Biochemist: A loop tyrosine sits at the heart of this site on a YdhG-like domain-containing protein from Chitinophagaceae.

The target is: MKSNTKVATSIDAYLEEVPEIPRKTLQKIRRTIRAAAPNATELISYQIPTFKQEYSLIAFAAFKNHCSVFTMSDAVMATLAKDLEPYDCKGITIHFPLDKALPAPLLKKIVQLRLVEDATRALTRDSKKKKK

The starting antibody Fv, our first template, is: VH: EVQLVQSGAEVKKPGSSVKVSCKASGGTLYNYIINWVRQAPGQGLEWMGGINLIIGKTNYAQKFQGRVTITADESTSTAYMELSSLRSEDTAVYFCAREFLYDWPDEYIWGQGTMVTVSS VL: QSVLTQPPSASGTPGLRVTISCSGSSSKIEFETINWYQHLPGTAPKLLIHSNNRRPSGVPDRFSGSKSGTSASLAISGLQSEDEADYYCAAVDISSNTIVFGGGTKLTVL

Structure prediction before any mutation:
């Protein structure tokens, strides 16, 4: 196992290190997320590509034998359970093939639900402090 | 309701090793980050390292590089921190903390702490 | 990673506002986020502020955090006797998620 002290600091830098096939797949994922969440910022968080608006919305990564999207929401996974039946899902994570992106309509649904949750959490955080 | 339950207090001799466990009760470690933080008597908090279970990689503070090993067994939802070549200055309370890959701080939880005493 | 400097102690009057500073030793802190932890003797630390200014559920809104340049600050308004504790800032390198704690500040409520 090679000692690796290099950590990507941007999604572009991360993708430069991904093999060509999953890199193209993840570029499709990135474009779809960017289109669905045009006000979100891109970053590397916990060593993986992440989109953030008020809070982190969604993340994705390539692994040896698959790619993953991290929805960051059990509620989203439950809401879309039927749509997600073809995929190997664990917790808030959706696995998909190195060479076949999640369908854009499905990924857009995920992002849209996450944007609602993100906005709702931001609003409820400002709720009045309950008196004793 | 997820709790991190750590193994019990230990008394160790200098030169030996200690392995502290941290079990997620009522929850999981899958796709979480587990950090290890210690506090020696009269001292501040000190990050020792962590394991990123999203990508299966560890990071260690430079001070502990070579002496600390952090592992996890996802099937039992348990993380471990092993510190070798113990010295008296390693006497401390050792904490694990679980955080999620996103910045929703409600998922950030701590274990109760494990006292490790190193004495001759 | 930055070296983080906090005052070793601070004090405040009940009902008033106190601020605890956290200063980085280098411009690297510009590329890091700051967490704040409250530590009561005999307990586990408690996360007060995540990512510079985010409060977890259950943390009163009288706690607030900010970051500007190489400095960060924790403010406590409406100070209460129960706020007497040790407070730590920590710098987190966002991309690698490595962590450095400040030396801590012992807050006394007078």
């Amino acid at each position: 196992m090679k000692s690796n002290t290099k950590v990507a600091t941007s999604i572009d830098a991360y993708l430069e290190e991904v093999p060509e096939i999953p890199r193209k797949t993840l570029q499709k994922i990135r474009r779809t997320i960017r289109a669905a969440a045009p006000n979100a910022t891109e970053l590397i968080s916990y060593q993986i590509p992440t989109f953030k608006q008020e809070y982190s919305l969604i993340a994705f990564a390539a692994f040896k034998n698959h790619c993953s999207v991290f929805t960051m929401s059990d509620a989203v996974m439950a809401t879309l359970a039927k749509d997600l039946e073809p995929y190997d899902c664990k917790g808030i994570t959706i696995h998909f093939p190195l060479d076949k992106a999640l369908p854009a309509p499905l990924l857009k649904k995920i992002v849209q639900l996450r944007l609602v949750e993100d906005a709702t959490r931001a609003l409820t955080r400002d709720s009045k402090k309950k008196k004793k | 309701e997820v709790q991190l339950v750590q193994s019990g207090a230990e008394v160790k001799k200098p030169g030996s090793s200690v392995k502290v466990s941290c079990k997620a009760s009522g929850g999981t470690l899958y796709n979480y980050i587990i950090n290890w933080v210690r506090q020696a008597p009269g001292q501040g908090l000190e990050w020792m390292g962590g394991i990123n279970l999203i990508i299966g990689k560890t990071n260690y503070a430079q001070k502990f590089q070579g002496r600390v090993t952090i592992t996890a067994d996802e099937s039992t939802s348990t993380a471990y921190m092993e510190l070798s070549s113990l010295r008296s200055e390693d006497t401390a309370v050792y904490f694990c903390a679980r955080e999620f890959l996103y910045d929703w701080p409600d998922e950030y939880i701590w274990g109760q702490g494990t006292m490790v005493t190193v004495s001759s | 990673q930055s070296v983080l400097t906090q005052p070793p102690s601070a004090s405040g009057t009940p009902g008033l506002r106190v601020t605890i500073s956290c200063s980085g030793s280098s411009s690297k802190i510009e590329f890091e986020t700051i967490n704040w932890y409250q530590h009561l003797p005999g307990t586990a630390p408690k996360l007060l502020i995540h990512s510079n200014n985010r409060r977890p559920s259950g943390v009163p809104d009288r706690f607030s955090g900010s970051k500007s340049g190489t400095s960060a600050s924790l403010a406590i308004s409406g100070l209460q006797s129960e706020d007497e504790a040790d407070y730590y800032c920590a710098a987190v390198d966002i991309s690698s998620n490595t962590i450095v704690f400040g030396g801590g500040t012992k807050l006394t409520v007078l």

How do they meet?

Structural biologist: All structures and effects here come from comparing predictions, not from measurement. Numbering is sequential along each chain, with H: and L: marking heavy and light chains and target residues unprefixed. That tyrosine, Tyr46, is surrounded by H:Ile33, H:Glu99, H:Leu101 and L:Asn97. CDR-H2 covers Phe63 and Phe70, CDR-H3 reaches Met72 and Arg121, and CDR-L3 runs along Ile44 to Gln47.

Biochemist: Is predicted binding gained or reduced with H:p.Ile54Pro?

Structural biologist: Neither; it's about unchanged, and the template stays. Proline rests on Phe70 as isoleucine does, suggesting that either nonpolar side chain suits this CDR-H2 position. Neighbouring H:Ile55 trades Gln47 for Ile48 and Phe70.

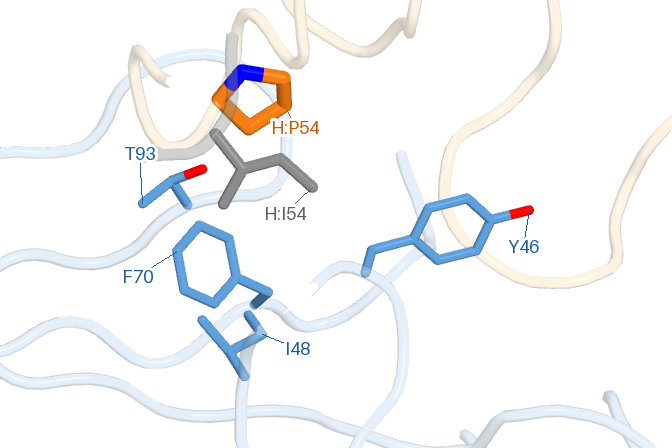
H:p.Ile54Pro, with the old side chain gray, the new one orange, and target residues Tyr46, Ile48, Phe70 and Thr93 blue. Here and below, any dashes link polar atoms that lie close in one sampled model; the discussion ignores those that don't recur across predictions.

Biochemist: Good or bad for modelled binding: H:p.Asn52Asp?

Structural biologist: Very bad. This CDR-H2 asparagine hydrogen-bonds to the Tyr46 backbone. Aspartate has a similar shape but adds charge and lacks the amide donor, which may be the problem. The mutant cannot be placed reliably, so its contacts are unknown.

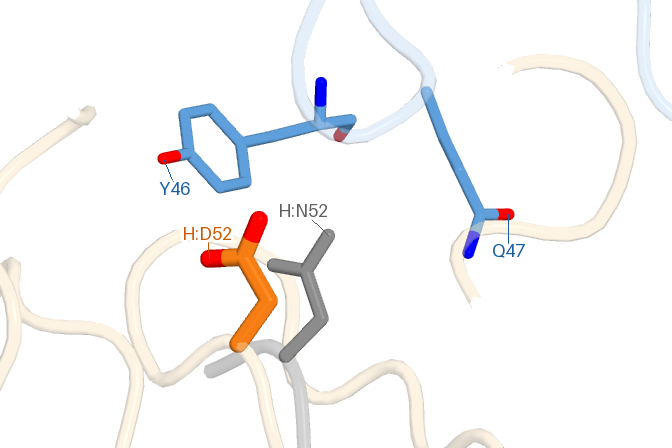
H:p.Asn52Asp laid onto the template's pose, with Tyr46 and Gln47.

Biochemist: How would you characterise the impact of H:p.Leu101Asp on the bound state?

Structural biologist: It is predicted to be greatly destabilised. The CDR-H3 leucine lies against Tyr46 and Met72, whereas aspartate yields no trustworthy arrangement. Burying a carboxylate between an aromatic ring and a thioether is probably costly.

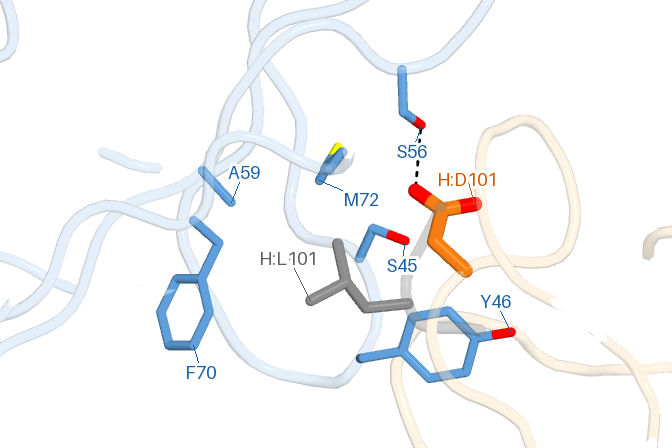
H:p.Leu101Asp among Tyr46, Ser56, Phe70 and Met72.

Biochemist: Is binding gained or reduced with H:p.Asp103Gly + H:p.Trp104Tyr + L:p.Ile94Leu?

Structural biologist: Reduced, in the prediction. H:Asp103 touches Tyr55 and hydrogen-bonds to the Ser56 backbone; glycine instead bonds to Arg121 through its own backbone. H:Tyr104 keeps tryptophan's contact with Arg121, while L:Leu94 exchanges Ser45 for packing and backbone pairing with Tyr46. Losing the aspartate's hold may hurt, but this mutant cannot separate the replacements.

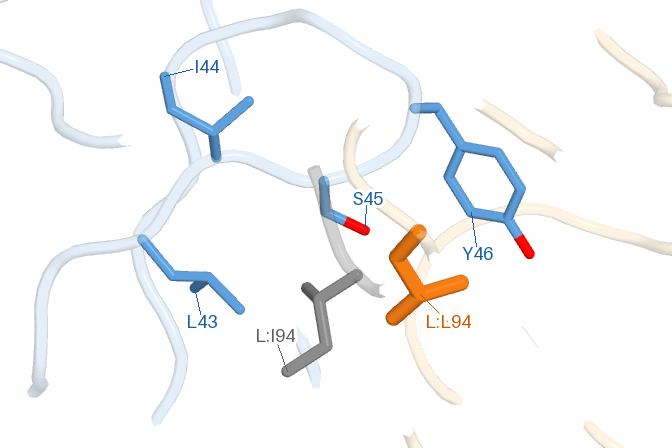
L:p.Ile94Leu beside Leu43, Ile44, Ser45 and Tyr46.

Biochemist: Good or bad for computed binding: H:p.Glu99Trp?

Structural biologist: Bad. This CDR-H3 glutamate both touches and hydrogen-bonds to Tyr46. An indole cannot accept that bond and may crowd the tyrosine, though the mutant's placement is too uncertain to tell.

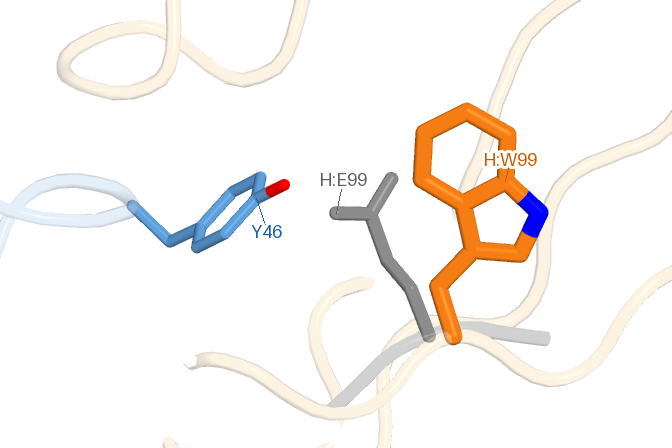
H:p.Glu99Trp with Tyr46.

Biochemist: What does H:p.Leu101Trp do to the bound state?

Structural biologist: It is greatly stabilised in the model, and this mutant becomes the template. Tryptophan keeps leucine's contacts with Tyr46 and Met72, extends to Ile48, Ser56 and Ala59, and hydrogen-bonds to Ser45. Nearby, H:Phe100 meets Met72, and H:Asp103 and H:Trp104 settle against Ser56. The indole seems to fill a hollow that leucine only partly occupies and that suits aspartate poorly.

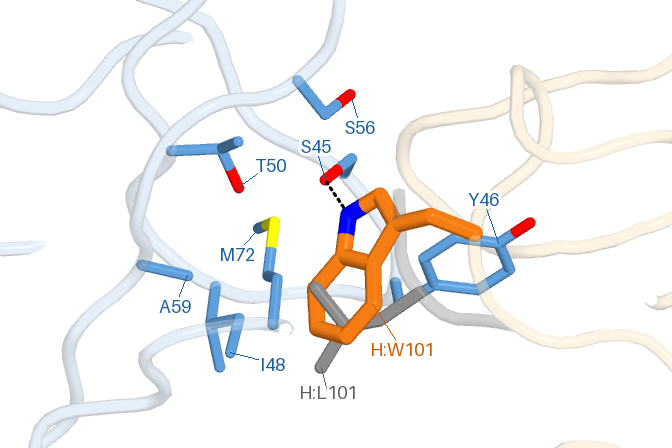
H:p.Leu101Trp among Ser45, Tyr46, Ile48, Ser56, Ala59 and Met72.

Biochemist: Is predicted binding gained or reduced with L:p.Ile94Leu alone?

Structural biologist: Neither; it's much the same, so isoleucine stays. Packing against Ser45 goes, as do H:Trp104's contacts with Ser56 and Met72. The backbone pairing with Tyr46 survives, and it may matter more than how this CDR-L3 side chain branches.

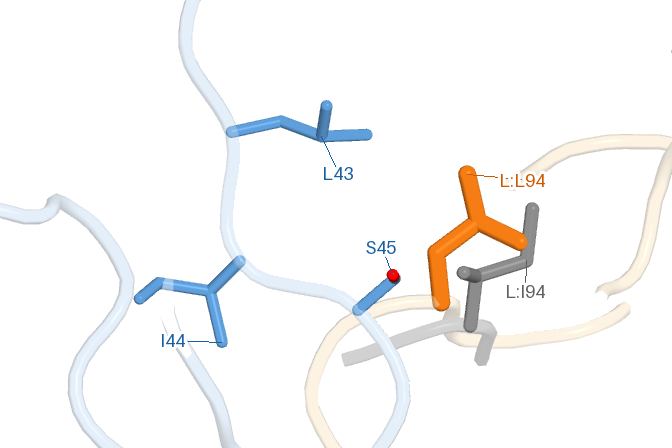
L:p.Ile94Leu beside Leu43, Ile44 and Ser45.

Biochemist: Good or bad for binding: H:p.Ile54Thr + H:p.Lys57Gly + L:p.Ser95Asp?

Structural biologist: Predicted to be very bad. H:Thr54 still meets Phe70, and H:Gly57, like the lysine, only grazes the target. L:Ser95, however, lies against Ile44 and pairs backbones with Gln47, whereas aspartate finds no lasting contact. The antibody shifts, and H:Asn52 loses its bond to Tyr46. Charge at that close approach is a plausible culprit, but it isn't isolated.

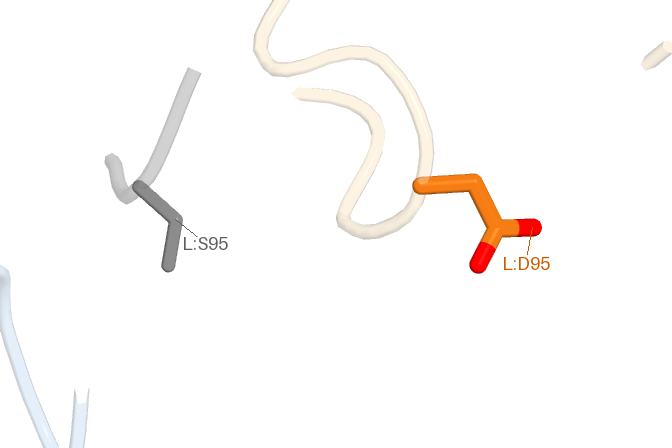
L:p.Ser95Asp, with the template laid onto the mutant's pose.

Biochemist: How would you characterise the impact of H:p.Tyr102Asp?

Structural biologist: The modelled bound state is destabilised. In this template, H:Tyr102 leans on Tyr46, bonds to it through the backbone, and hydrogen-bonds to Lys52. Aspartate keeps only the packing. H:Asp103 gains a salt bridge to Lys52, apparently too little compensation.

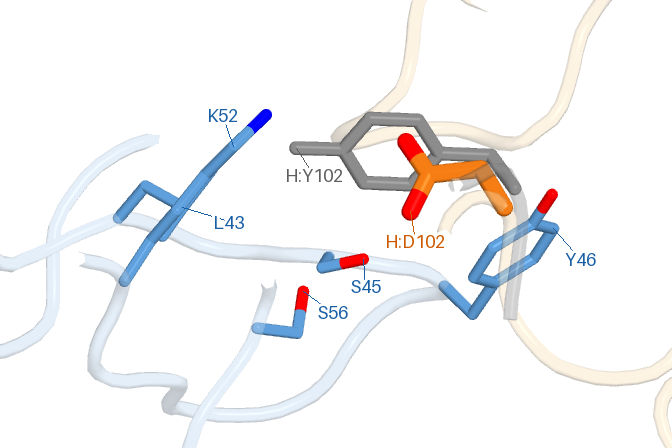
H:p.Tyr102Asp with Tyr46, Lys52 and Ser56.

Biochemist: Is binding gained or reduced with L:p.Asn97Gly?

Structural biologist: Gained, by prediction, making this the template. Asparagine sits against Tyr46, which glycine merely brushes. L:Ser95 gains a backbone pairing with Tyr46 and H:Ile54 reaches Ile48, although Tyr46 loses packing from H:Trp101 and its bond to H:Tyr102. Glycine's small size and flexibility may let CDR-L3 align better with the target's backbone.

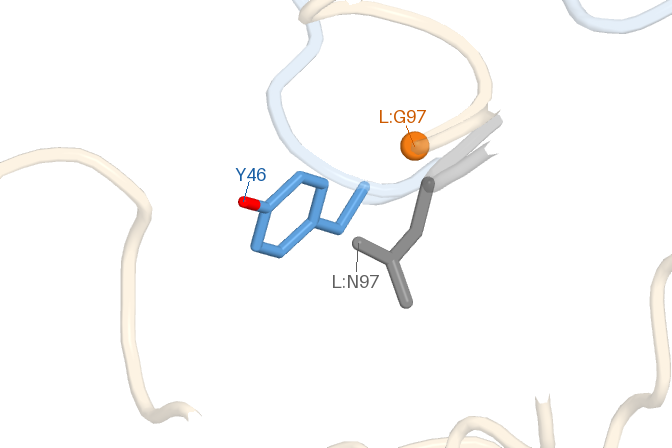
L:p.Asn97Gly with Tyr46.

Biochemist: Good or bad for expected binding: H:p.Ile55Asn + H:p.Trp101Ala + H:p.Trp104Gln?

Structural biologist: Very bad. In the template, H:Ile55 covers Gln47, Ile48 and Phe63; H:Trp101 bonds to Ser45 amid Ile48, Ser56 and Met72; and H:Trp104 lies on Arg121. The mutant has no dependable bound arrangement. Removing so much nonpolar surface is the likely cause, with each replacement's share unknown.

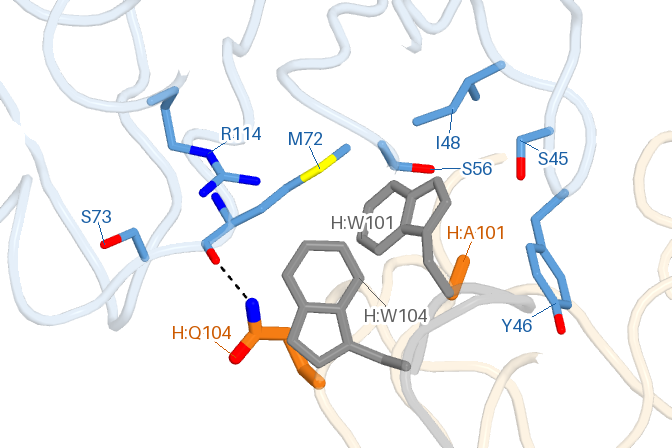
H:p.Trp101Ala + H:p.Trp104Gln with Ser45, Tyr46, Ile48, Ser56, Met72 and Arg114.

Biochemist: How does H:p.Trp104Tyr alone affect the bound state?

Structural biologist: It is computed to be essentially unaltered, so the template stands. The smaller ring leaves Arg121 and only skims Tyr46. H:Trp101 regains Tyr46 and adds a backbone bond to Ser45, while H:Phe100 loses Met72 and Ile92. The gains and losses may cancel.

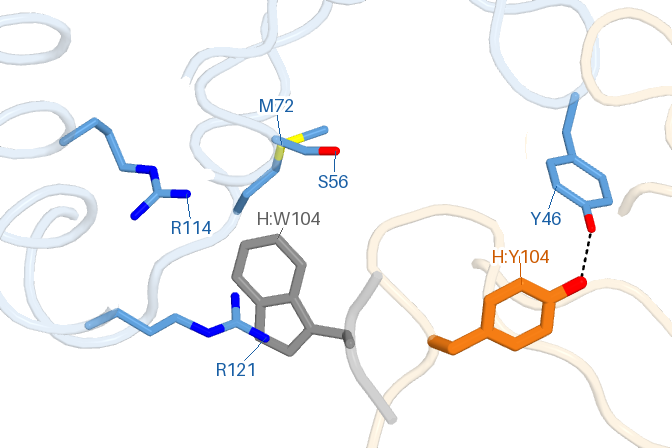
H:p.Trp104Tyr with Tyr46, Ser56, Met72, Arg114 and Arg121.

Biochemist: Is predicted binding gained or reduced with H:p.Ile33Val + H:p.Tyr102Lys + L:p.Ser96Asn?

Structural biologist: Sharply reduced. H:Val33 in CDR-H1 still touches Tyr46, and L:Asn96 keeps Val7 while adding Gln47. H:Lys102 abandons Tyr46 and Lys52 to lie on Met72 and bond to its backbone. Together with the aspartate mutant, this suggests that tyrosine suits the position better than either charge, though the accompanying replacements may contribute.

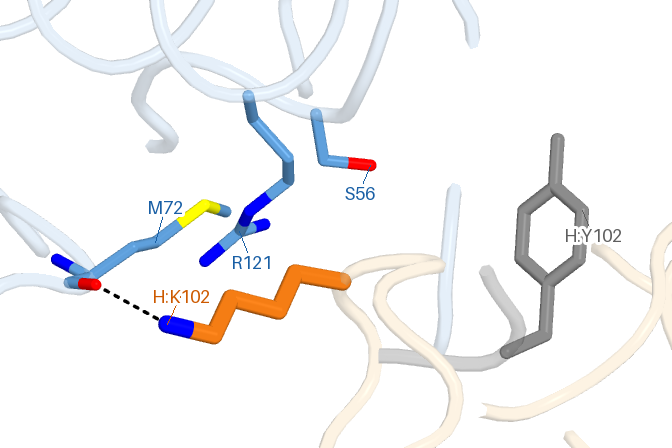
H:p.Tyr102Lys with Ser56, Met72 and Arg121, the template laid onto the mutant's pose.

Biochemist: Good or bad for modelled binding: H:p.Ile54Leu + H:p.Trp104Tyr + L:p.Ser96Ala?

Structural biologist: Good, and it becomes the template. H:Leu54 keeps Phe70 but releases Ile48. H:Tyr104 retains Arg121, adds packing with Tyr55 and Ser56, and hydrogen-bonds to Arg114 and the Ser56 backbone. L:Ala96 leaves Val7 and bonds through its backbone to Gln47, which H:Asn59 also engages. Since H:p.Trp104Tyr alone is neutral, the benefit seems to need at least one of its companions.

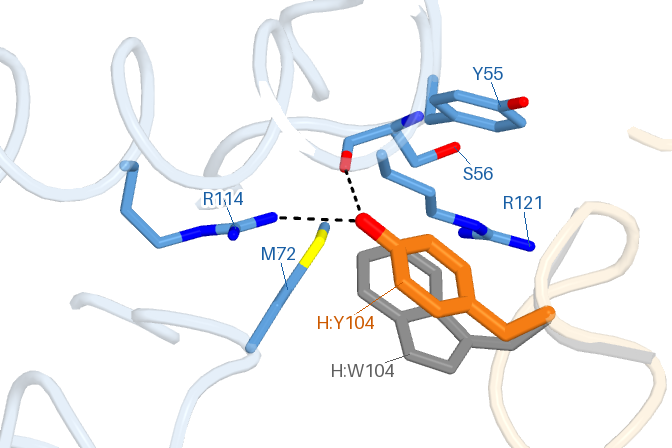
H:p.Trp104Tyr with Tyr55, Ser56, Met72, Arg114 and Arg121.

Biochemist: Which design comes out best overall?

Structural biologist: That one, with a confidently modelled interface and far better predicted binding than the start. It carries H:p.Ile54Leu + H:p.Leu101Trp + H:p.Trp104Tyr + L:p.Ser96Ala + L:p.Asn97Gly.

Its sequence is: VH: EVQLVQSGAEVKKPGSSVKVSCKASGGTLYNYIINWVRQAPGQGLEWMGGINLLIGKTNYAQKFQGRVTITADESTSTAYMELSSLRSEDTAVYFCAREFWYDYPDEYIWGQGTMVTVSS VL: QSVLTQPPSASGTPGLRVTISCSGSSSKIEFETINWYQHLPGTAPKLLIHSNNRRPSGVPDRFSGSKSGTSASLAISGLQSEDEADYYCAAVDISAGTIVFGGGTKLTVL

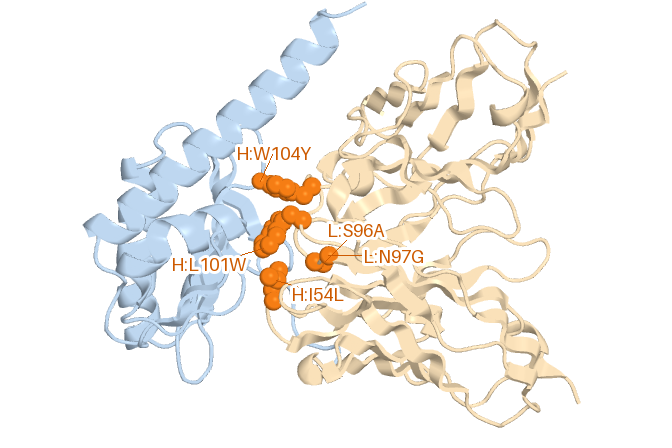
The whole final complex, with the target pale blue, the antibody pale orange, and side chains differing from the start as orange spheres.

Biochemist: So what does this target want from a binder?

Structural biologist: Above all, the predictions favour tryptophan at H:101, a large ring that packs between Tyr46 and Met72 and hydrogen-bonds to Ser45. Around Tyr46, they favour keeping the amide of H:Asn52, the carboxylate of H:Glu99 and the phenol of H:Tyr102. CDR-L3 does best with small residues, L:Ser95, L:Ala96 and L:Gly97, and its backbone paired with Tyr46 and Gln47. Nonpolar side chains at H:54 and H:55 suit Phe70 and Phe63, and an aromatic at H:104 suits Arg121, though that evidence rests partly on combined replacements.

The predictions argue against aspartate at H:52, H:101 or H:102 and tryptophan at H:99. More tentatively, avoid aspartate at L:95, lysine at H:102, glycine at H:103, and stripping the large rings from CDR-H3.